# Fitting a helical minibinder to a Granulicella cupin

The target was a cupin domain-containing protein from Granulicella, possibly a single domain of it.

Target sequence: MTADEVKKLLSLQPHPREGGWYVRTWKAPEWVAVDERYDGPRRTSTAIYYLLEPATFSEMHTLQSDEIFHHYLGDAVEMLQLFANGSTQVTVIGKDIAAGQKLQHVVQRGVWQGSRLLKPAGWALLGCTVSPGFEFVDYQDASAEELIAKWPGEAERVRALTNR

The site was built mostly from loops. It offered nonpolar surfaces at W31, V32, A33 and P41, and at F136 and V137 beside P16. Among these lay basic residues, including K27 and R43, and the acidic D39 and E135. The binder, 63 residues long, faced the site with two helices.

Starting binder: DAWEEGLIKEIRETVPELRQAIAEAEEKGRRGELTPQERFLLKGLKGRLKRYLTMIEEYEASQ

Predicted structure:
């Protein structure tokens, strides 16, 4: 099964900012009151399919809500996380649990995250669930320069995962 | 650009959802059935609707 077949079967579309291909699969009917991090109420949860290929990456960004990543199909994904306390983490999301890859991984709100295929070949299909639900107004990116200033030890990965 | 187009598309799709949630809450309020928490939620939904309508207007004016 090829990436193009997956895109057709799941009706994936190019992500307008982050990179890769996505479709929203769930938007909860209930609204919840939230705190001042948001511009007003959100759905209780949202979910997407998210596909990465060698030519794409999920650019470094942060969200207002917690996000759970689920590995569904294909190859392993490497995620960089940058934390407010100055620490960093590299996580491999994939199917090889015997090698320590994660089938499921939580990114807490406010943590900078970016992802790409672990190897420059193949494709990966992930699920991403966000609670309270994701809206594009909640998406925040940064330049490589801004992130490297705060996390200089990750300069190479940050440059590989930014568009500016 | 593609980001701005995607953001506006989501905002346009959200407006009728906000209008429906507001209408349902206002009907419940007419029956005297809103809790303080639901009144707070309704205020928040109205604020989001106003902001989203403004964002649509600004985008269209820039086209």
């Amino acid at each position: 099964m090829t990436a193009d077949e997956v895109k057709k079967l799941l009706s994936l579309q190019p992500h307008p900012r982050e990179g890769g291909w996505y479709v929203r699969t769930w938007k909860a009917p209930e609204w919840v009151a939230v705190d001042e991090r948001y511009d007003g109420p959100r759905r209780t949860s949202t979910a997407i399919y998210y596909l990465l290929e060698p030519a794409t990456f999920s650019e470094m960004h942060t969200l207002q809500s917690d996000e759970i990543f689920h590995h569904y199909l294909g190859d392993a994904v490497e995620m960089l996380q940058l934390f407010a306390n100055g620490s960093t983490q590299v996580t491999v999301i994939g199917k090889d649990i015997a090698a320590g890859q994660k089938l499921q991984h939580v990114v807490q709100r406010g943590v900078w995250q970016g992802s790409r295929l672990l190897k420059p070949a193949g494709w990966a299909l992930l699920g991403c669930t966000v609670s309270p639900g994701f809206e594009f107004v909640d998406y925040q990116d940064a330049s490589a320069e801004e992130l490297i200033a705060k996390w200089p030890g990750e300069a190479e990965r940050v440059r590989a995962l930014t568009n500016r | 650009d593609a980001w701005e187009e995607g953001l506006i598309k989501e905002i346009r799709e959200t407006v009728p959802e906000l209008r429906q949630a507001i209408a349902e809450a206002e009907e419940k309020g007419r029956r005297g059935e809103l809790t303080p928490q639901e009144r707070f939620l309704l205020k928040g939904l109205k604020g989001r609707l106003k902001r989203y309508l403004t964002m649509i207007e600004e985008y269209e004016a820039s086209q």

Every structure and outcome here was computed, not measured. Each trial mutated the parent sequence, meaning the best binder so far, and was compared with it.

## The basic patch at K27 and R43

Trial 1 combined A2I, E17I and F40L, and predicted affinity decreased sharply. In the parent, binder E17 on helix 1 formed salt bridges with target K27 and R43, which isoleucine cannot do. Binder A2 grazed target P16, and F40 on helix 2 rested against target A33. The variant had no reliable pose, so the lost charge was only a suspect.

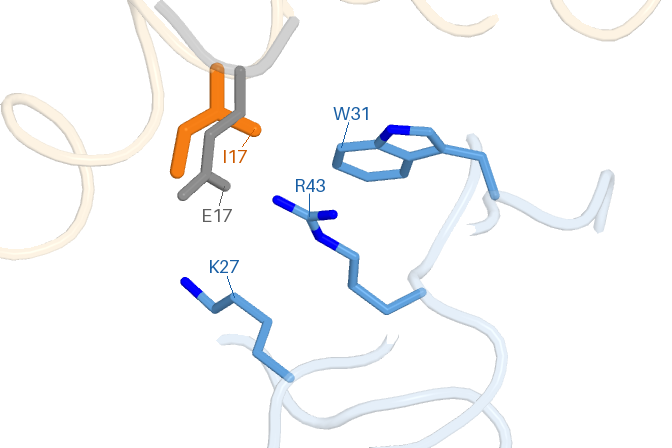
E17I near target K27, W31 and R43, with the old side chain gray, the new one orange and target residues blue. The close-ups each come from a single predicted structure, whose polar contacts are dashed; only those that persist from model to model count as bonds in the text.

Trial 2 paired E17R with Y52F, and this variant was predicted to bind far worse. Arginine would put a positive charge beside target K27 and R43, while phenylalanine lacks the hydroxyl with which binder Y52 hydrogen-bonded to target E135. Either could have mattered, and no trustworthy pose emerged.

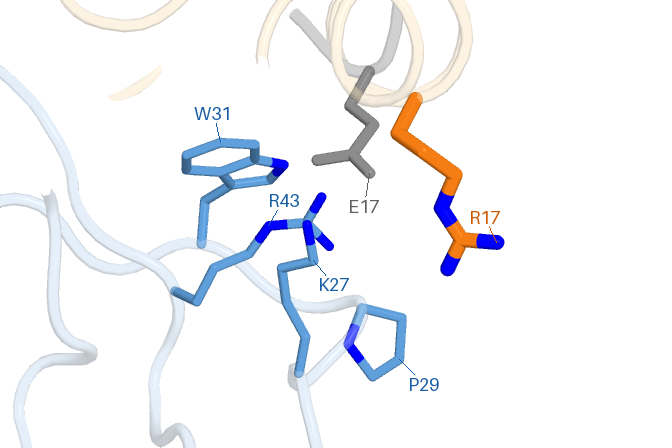
E17R with target K27, P29, W31 and R43.

## Around E135 and the neighboring loop

When trial 3 introduced E10Q and R48K, predicted binding improved. Binder E10 had formed a salt bridge with target R24 but sat close to the like-charged E135. Glutamine gave up the bridge and removed that possible repulsion, while still hydrogen-bonding to the backbone of target F136. On helix 2, K48 retained arginine's salt bridges to target D39 and E135 and its hydrogen bond to the P41 backbone, and added packing on W31. A few contacts elsewhere disappeared, and neither mutation could be credited alone. Both entered the parent sequence.

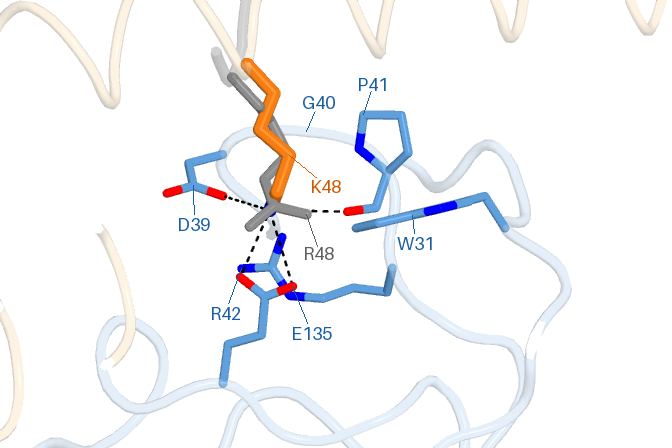
R48K with target W31, D39, G40, P41, R42 and E135.

Trial 4's L7F, E17D and L18V were expected to weaken the complex. Binder F7 still packed on target F136 and V137, D17 still paired with K27 and R43, and V18 still touched W31. With so much preserved, the contacts did not explain the decline, and the parent was kept.

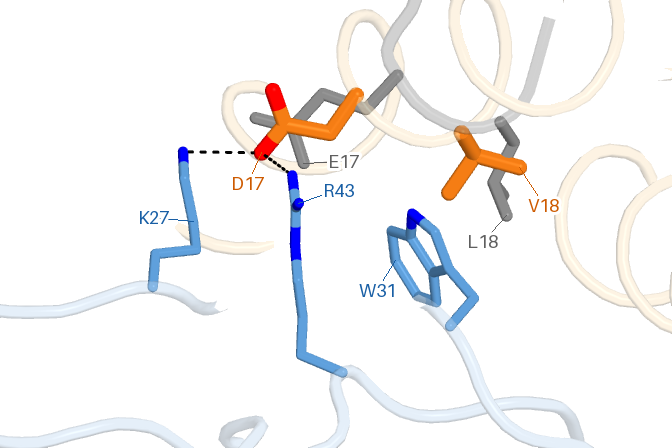
E17D and L18V with target K27, W31 and R43.

The W3F and K48A form of the binder, trial 5, was modelled to grip much less tightly. Binder W3 had spread across target R17, F136 and Y139, whereas the smaller phenylalanine reached only R17. Alanine at 48 lost lysine's salt bridges and backbone hydrogen bond and merely brushed target P41. Binder Y52 also let go of target E135. Both helices had lost support, so the blame could not be divided.

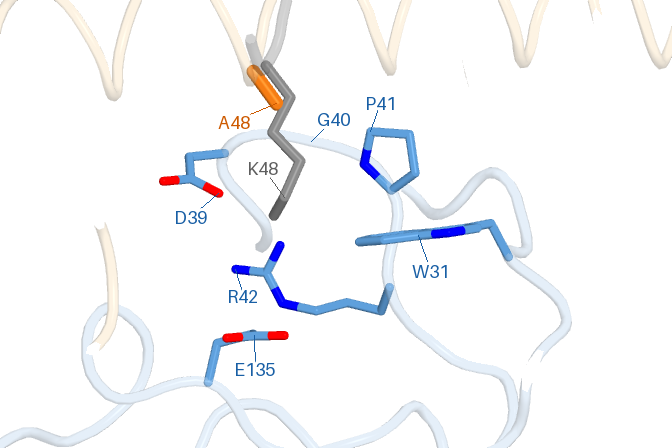
K48A with target W31, D39, G40, P41, R42 and E135.

With F40L, L45V and K48L in trial 6, predicted binding was badly compromised. Binder L40 left target A33, and the shorter V45 kept W31 but lost P41. L48 packed on target W31 and E135 but had no charged group to pair with the acids. The pose shifted: binder Y52 and M55 settled on target V137, while W3 and Q10 lost contacts with F136.

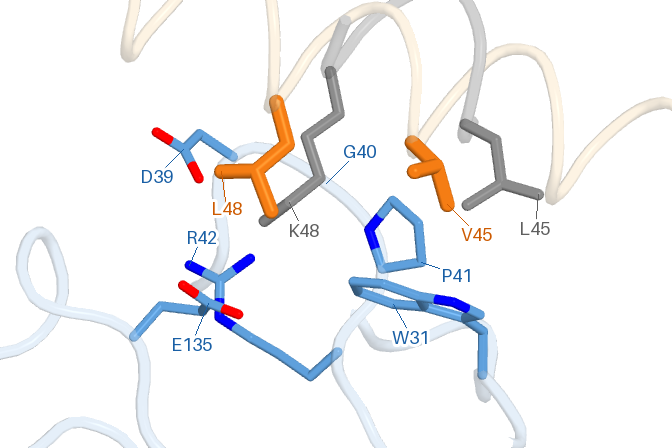
K48L and L45V with target W31, D39, G40, P41, R42 and E135.

## The surface around W31

Trial 7 brought Q10T, L41F and Y52F, and computed affinity fell steeply. Binder F41 covered the same target residues as leucine had (W31, V32, A33 and P41), although its neighbor F40 lost A33. The shorter T10 no longer hydrogen-bonded to the target F136 backbone, and F52 lost the bond to E135. These missing hydrogen bonds offered a plausible explanation, though the bulkier ring at 41 may have contributed.

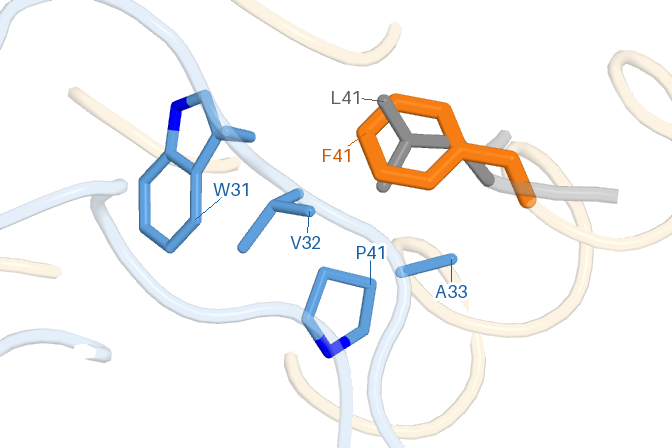
L41F with target W31, V32, A33 and P41.

Trial 8 made A2V and T14I, and the variant was predicted to bind better. Binder V2, like alanine, only skimmed target P16. T14 had hardly reached target W31, but I14 packed against E135, whose side chain has a nonpolar stem beneath its charge. Binder A21 regained target W31, and Y52 gained packing and a hydrogen bond with D39 as K48 lost its salt bridge there. The contacts pointed toward I14, without isolating it. Both mutations were carried forward.

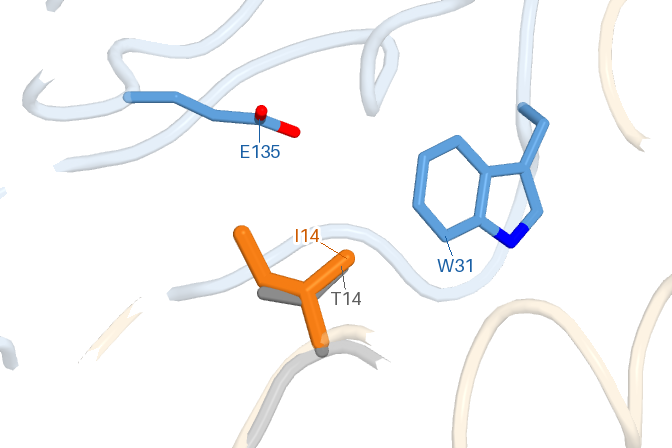
T14I with target W31 and E135.

Once trial 9 introduced I14R and K48W, predicted binding weakened greatly. Arginine replaced the compact side chain packed on target E135, and a bulky, uncharged ring replaced the lysine paired with that same acid. Crowding was conceivable, but there was no dependable pose in which to check it.

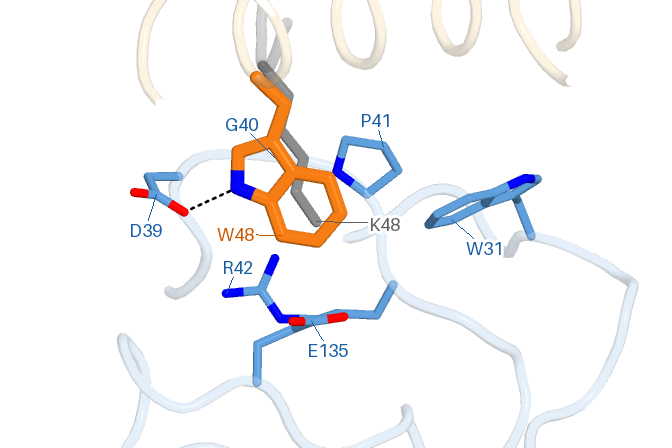
K48W with target W31, D39, G40, P41, R42 and E135.

In trial 10, L18Y and R51K were expected to weaken the complex severely. Binder Y18 kept leucine's contact with target W31 and added packing and a hydrogen bond with E135. K51 retained arginine's hydrogen bond to the target D39 backbone but not its packing. Farther along helix 1, however, W3 lost target F136 and Y139, and Q10 lost its backbone hydrogen bond. The larger tyrosine may have won local contacts at the expense of the helix's overall fit.

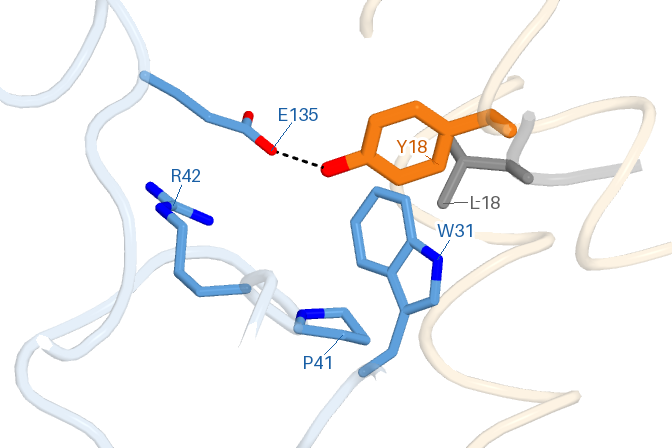
L18Y with target W31, P41, R42 and E135.

## The edges near P16 and D39

The trial 11 binder, carrying G6E, L7E and F40P, was modelled to grip about as tightly as its parent. Binder G6 had scarcely touched target F136, while E6 packed on both P16 and F136. E7 kept leucine's contacts with target F136 and V137, presumably through its methylene groups, and P40 lost A33. Gains and losses may have cancelled, but F40 appeared dispensable in this setting. None of these mutations was retained.

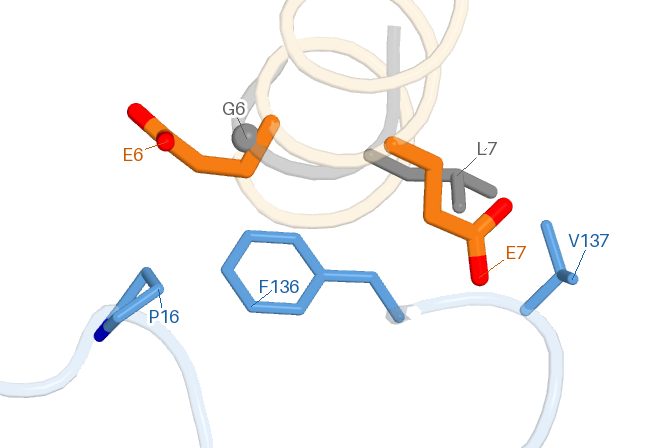
L7E and G6E with target P16, F136 and V137.

K50A and R51K, in trial 12, left predicted binding essentially untouched. Neither lysine nor alanine at binder position 50 had a lasting target contact. K51, like arginine, packed on target D39 and hydrogen-bonded to its backbone. This tolerance suggested that L18Y had been the main problem in trial 10. The parent sequence stayed as it was.

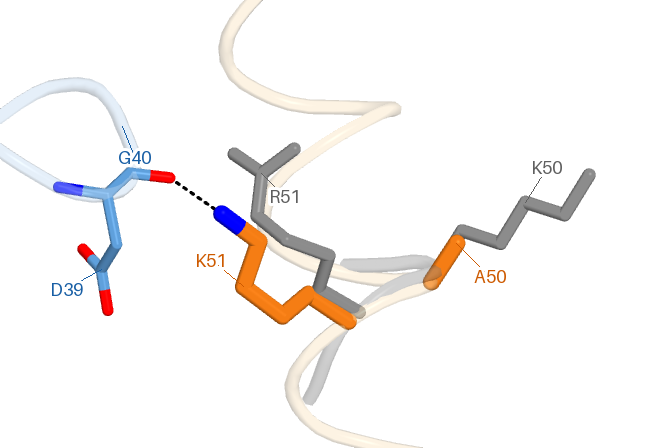
R51K and K50A with target D39 and G40.

## Charged and nonpolar contacts along both helices

Trial 13 combined I11T and K48M, and predicted affinity dropped markedly. Binder I11 had only grazed target V137, and threonine made no persistent contact. Methionine, close to lysine in shape, packed on target W31, G40 and P41, but the E135 salt bridge and P41 backbone hydrogen bond were gone. Binder Y52 lost its bond to target E135 too. Shape alone seemed insufficient at position 48, though I11T could also have disturbed the binder's own packing.

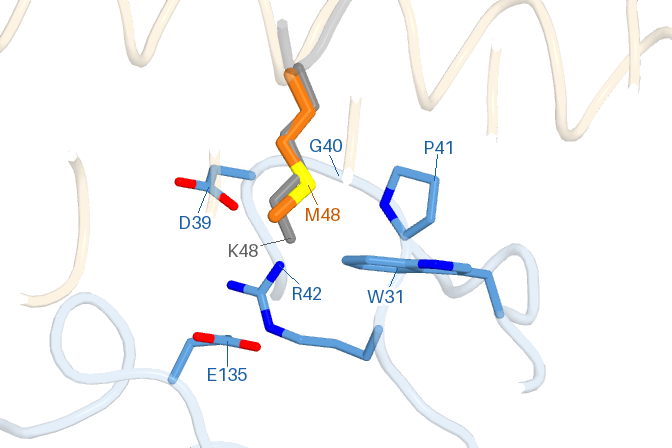
K48M with target W31, D39, G40, P41, R42 and E135.

Trial 14's E17Y and F40M variant was predicted to bind much worse. Methionine replaced the ring resting on target A33, and tyrosine removed the negative charge facing K27 and R43. No credible pose was found, as with every variant lacking an acid at 17. Since position 40 had tolerated even proline, E17Y was the likelier cause.

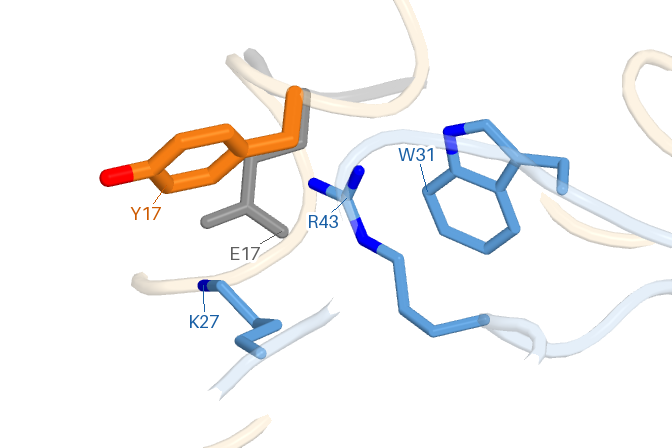
E17Y laid onto the earlier design's pose, with target K27, W31 and R43.

When V2F and L45D were introduced in trial 15, computed binding deteriorated sharply. Binder V2 had been peripheral, just touching target P16, whereas L45 lay on W31 and P41. Burying aspartate against those nonpolar rings would probably cost it favorable contacts with water. Without a reliable pose, that remained an inference.

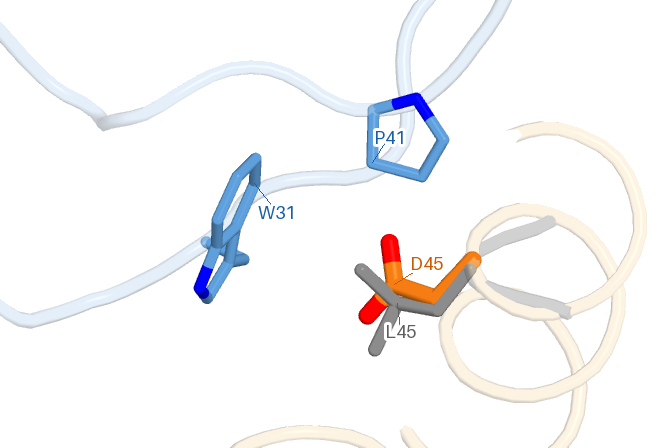
L45D laid onto the earlier design's pose, with target W31 and P41.

Trial 16's G6A, G44L and R51K were expected to strengthen the complex. Where the binder's glycines had offered almost no contact, A6 now packed on target P16 and F136, and L44 on A33 and P41. Both residues also favor helices more than glycine does. K51 kept the hydrogen bond to the target D39 backbone. Given its neutral showing in trial 12, the glycine replacements probably supplied the gain. All three mutations were kept.

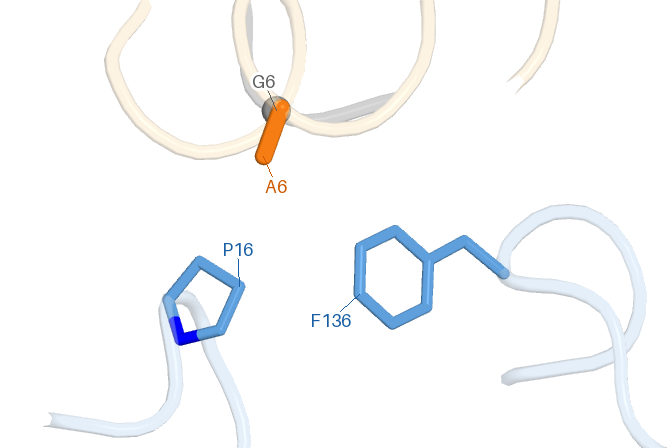
G6A with target P16 and F136.

## The whole interface

The best design overall came from trial 16 and carried A2V, G6A, E10Q, T14I, G44L, R48K and R51K. It was predicted to bind far better than the starting binder, with a confidently modelled interface.

Final binder: DVWEEALIKQIREIVPELRQAIAEAEEKGRRGELTPQERFLLKLLKGKLKKYLTMIEEYEASQ

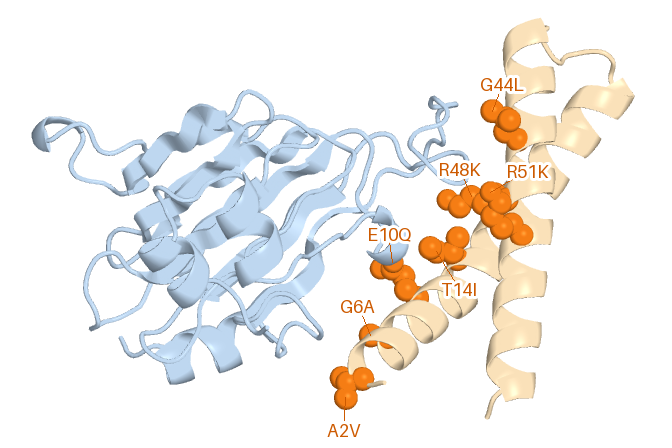
The final complex, with the target pale blue, the binder pale orange and side chains that differ from the start as orange spheres.

On helix 1, the predictions favored a large aromatic at binder position 3, with A6 and L7 alongside, to cover the target surface around P16, F136 and V137. They also favored glutamine at 10 to reach the F136 backbone, isoleucine at 14 against E135, and glutamate at 17 facing K27 and R43. Leucines at binder positions 18, 41, 44 and 45 suited the nonpolar patch formed by target W31, V32, A33 and P41. On helix 2, lysine at 48 and tyrosine at 52 supplied polar partners for target E135, while positions 40, 50 and 51 looked more forgiving.

The predictions argued against losing the acid at binder position 17, the positive charge at 48 or the hydroxyl at 52, and against an aromatic at 18 or a charge at 45. Because mutations always came in groups, these preferences were inferences, best supported at 17 and 48, where several different replacements pointed the same way.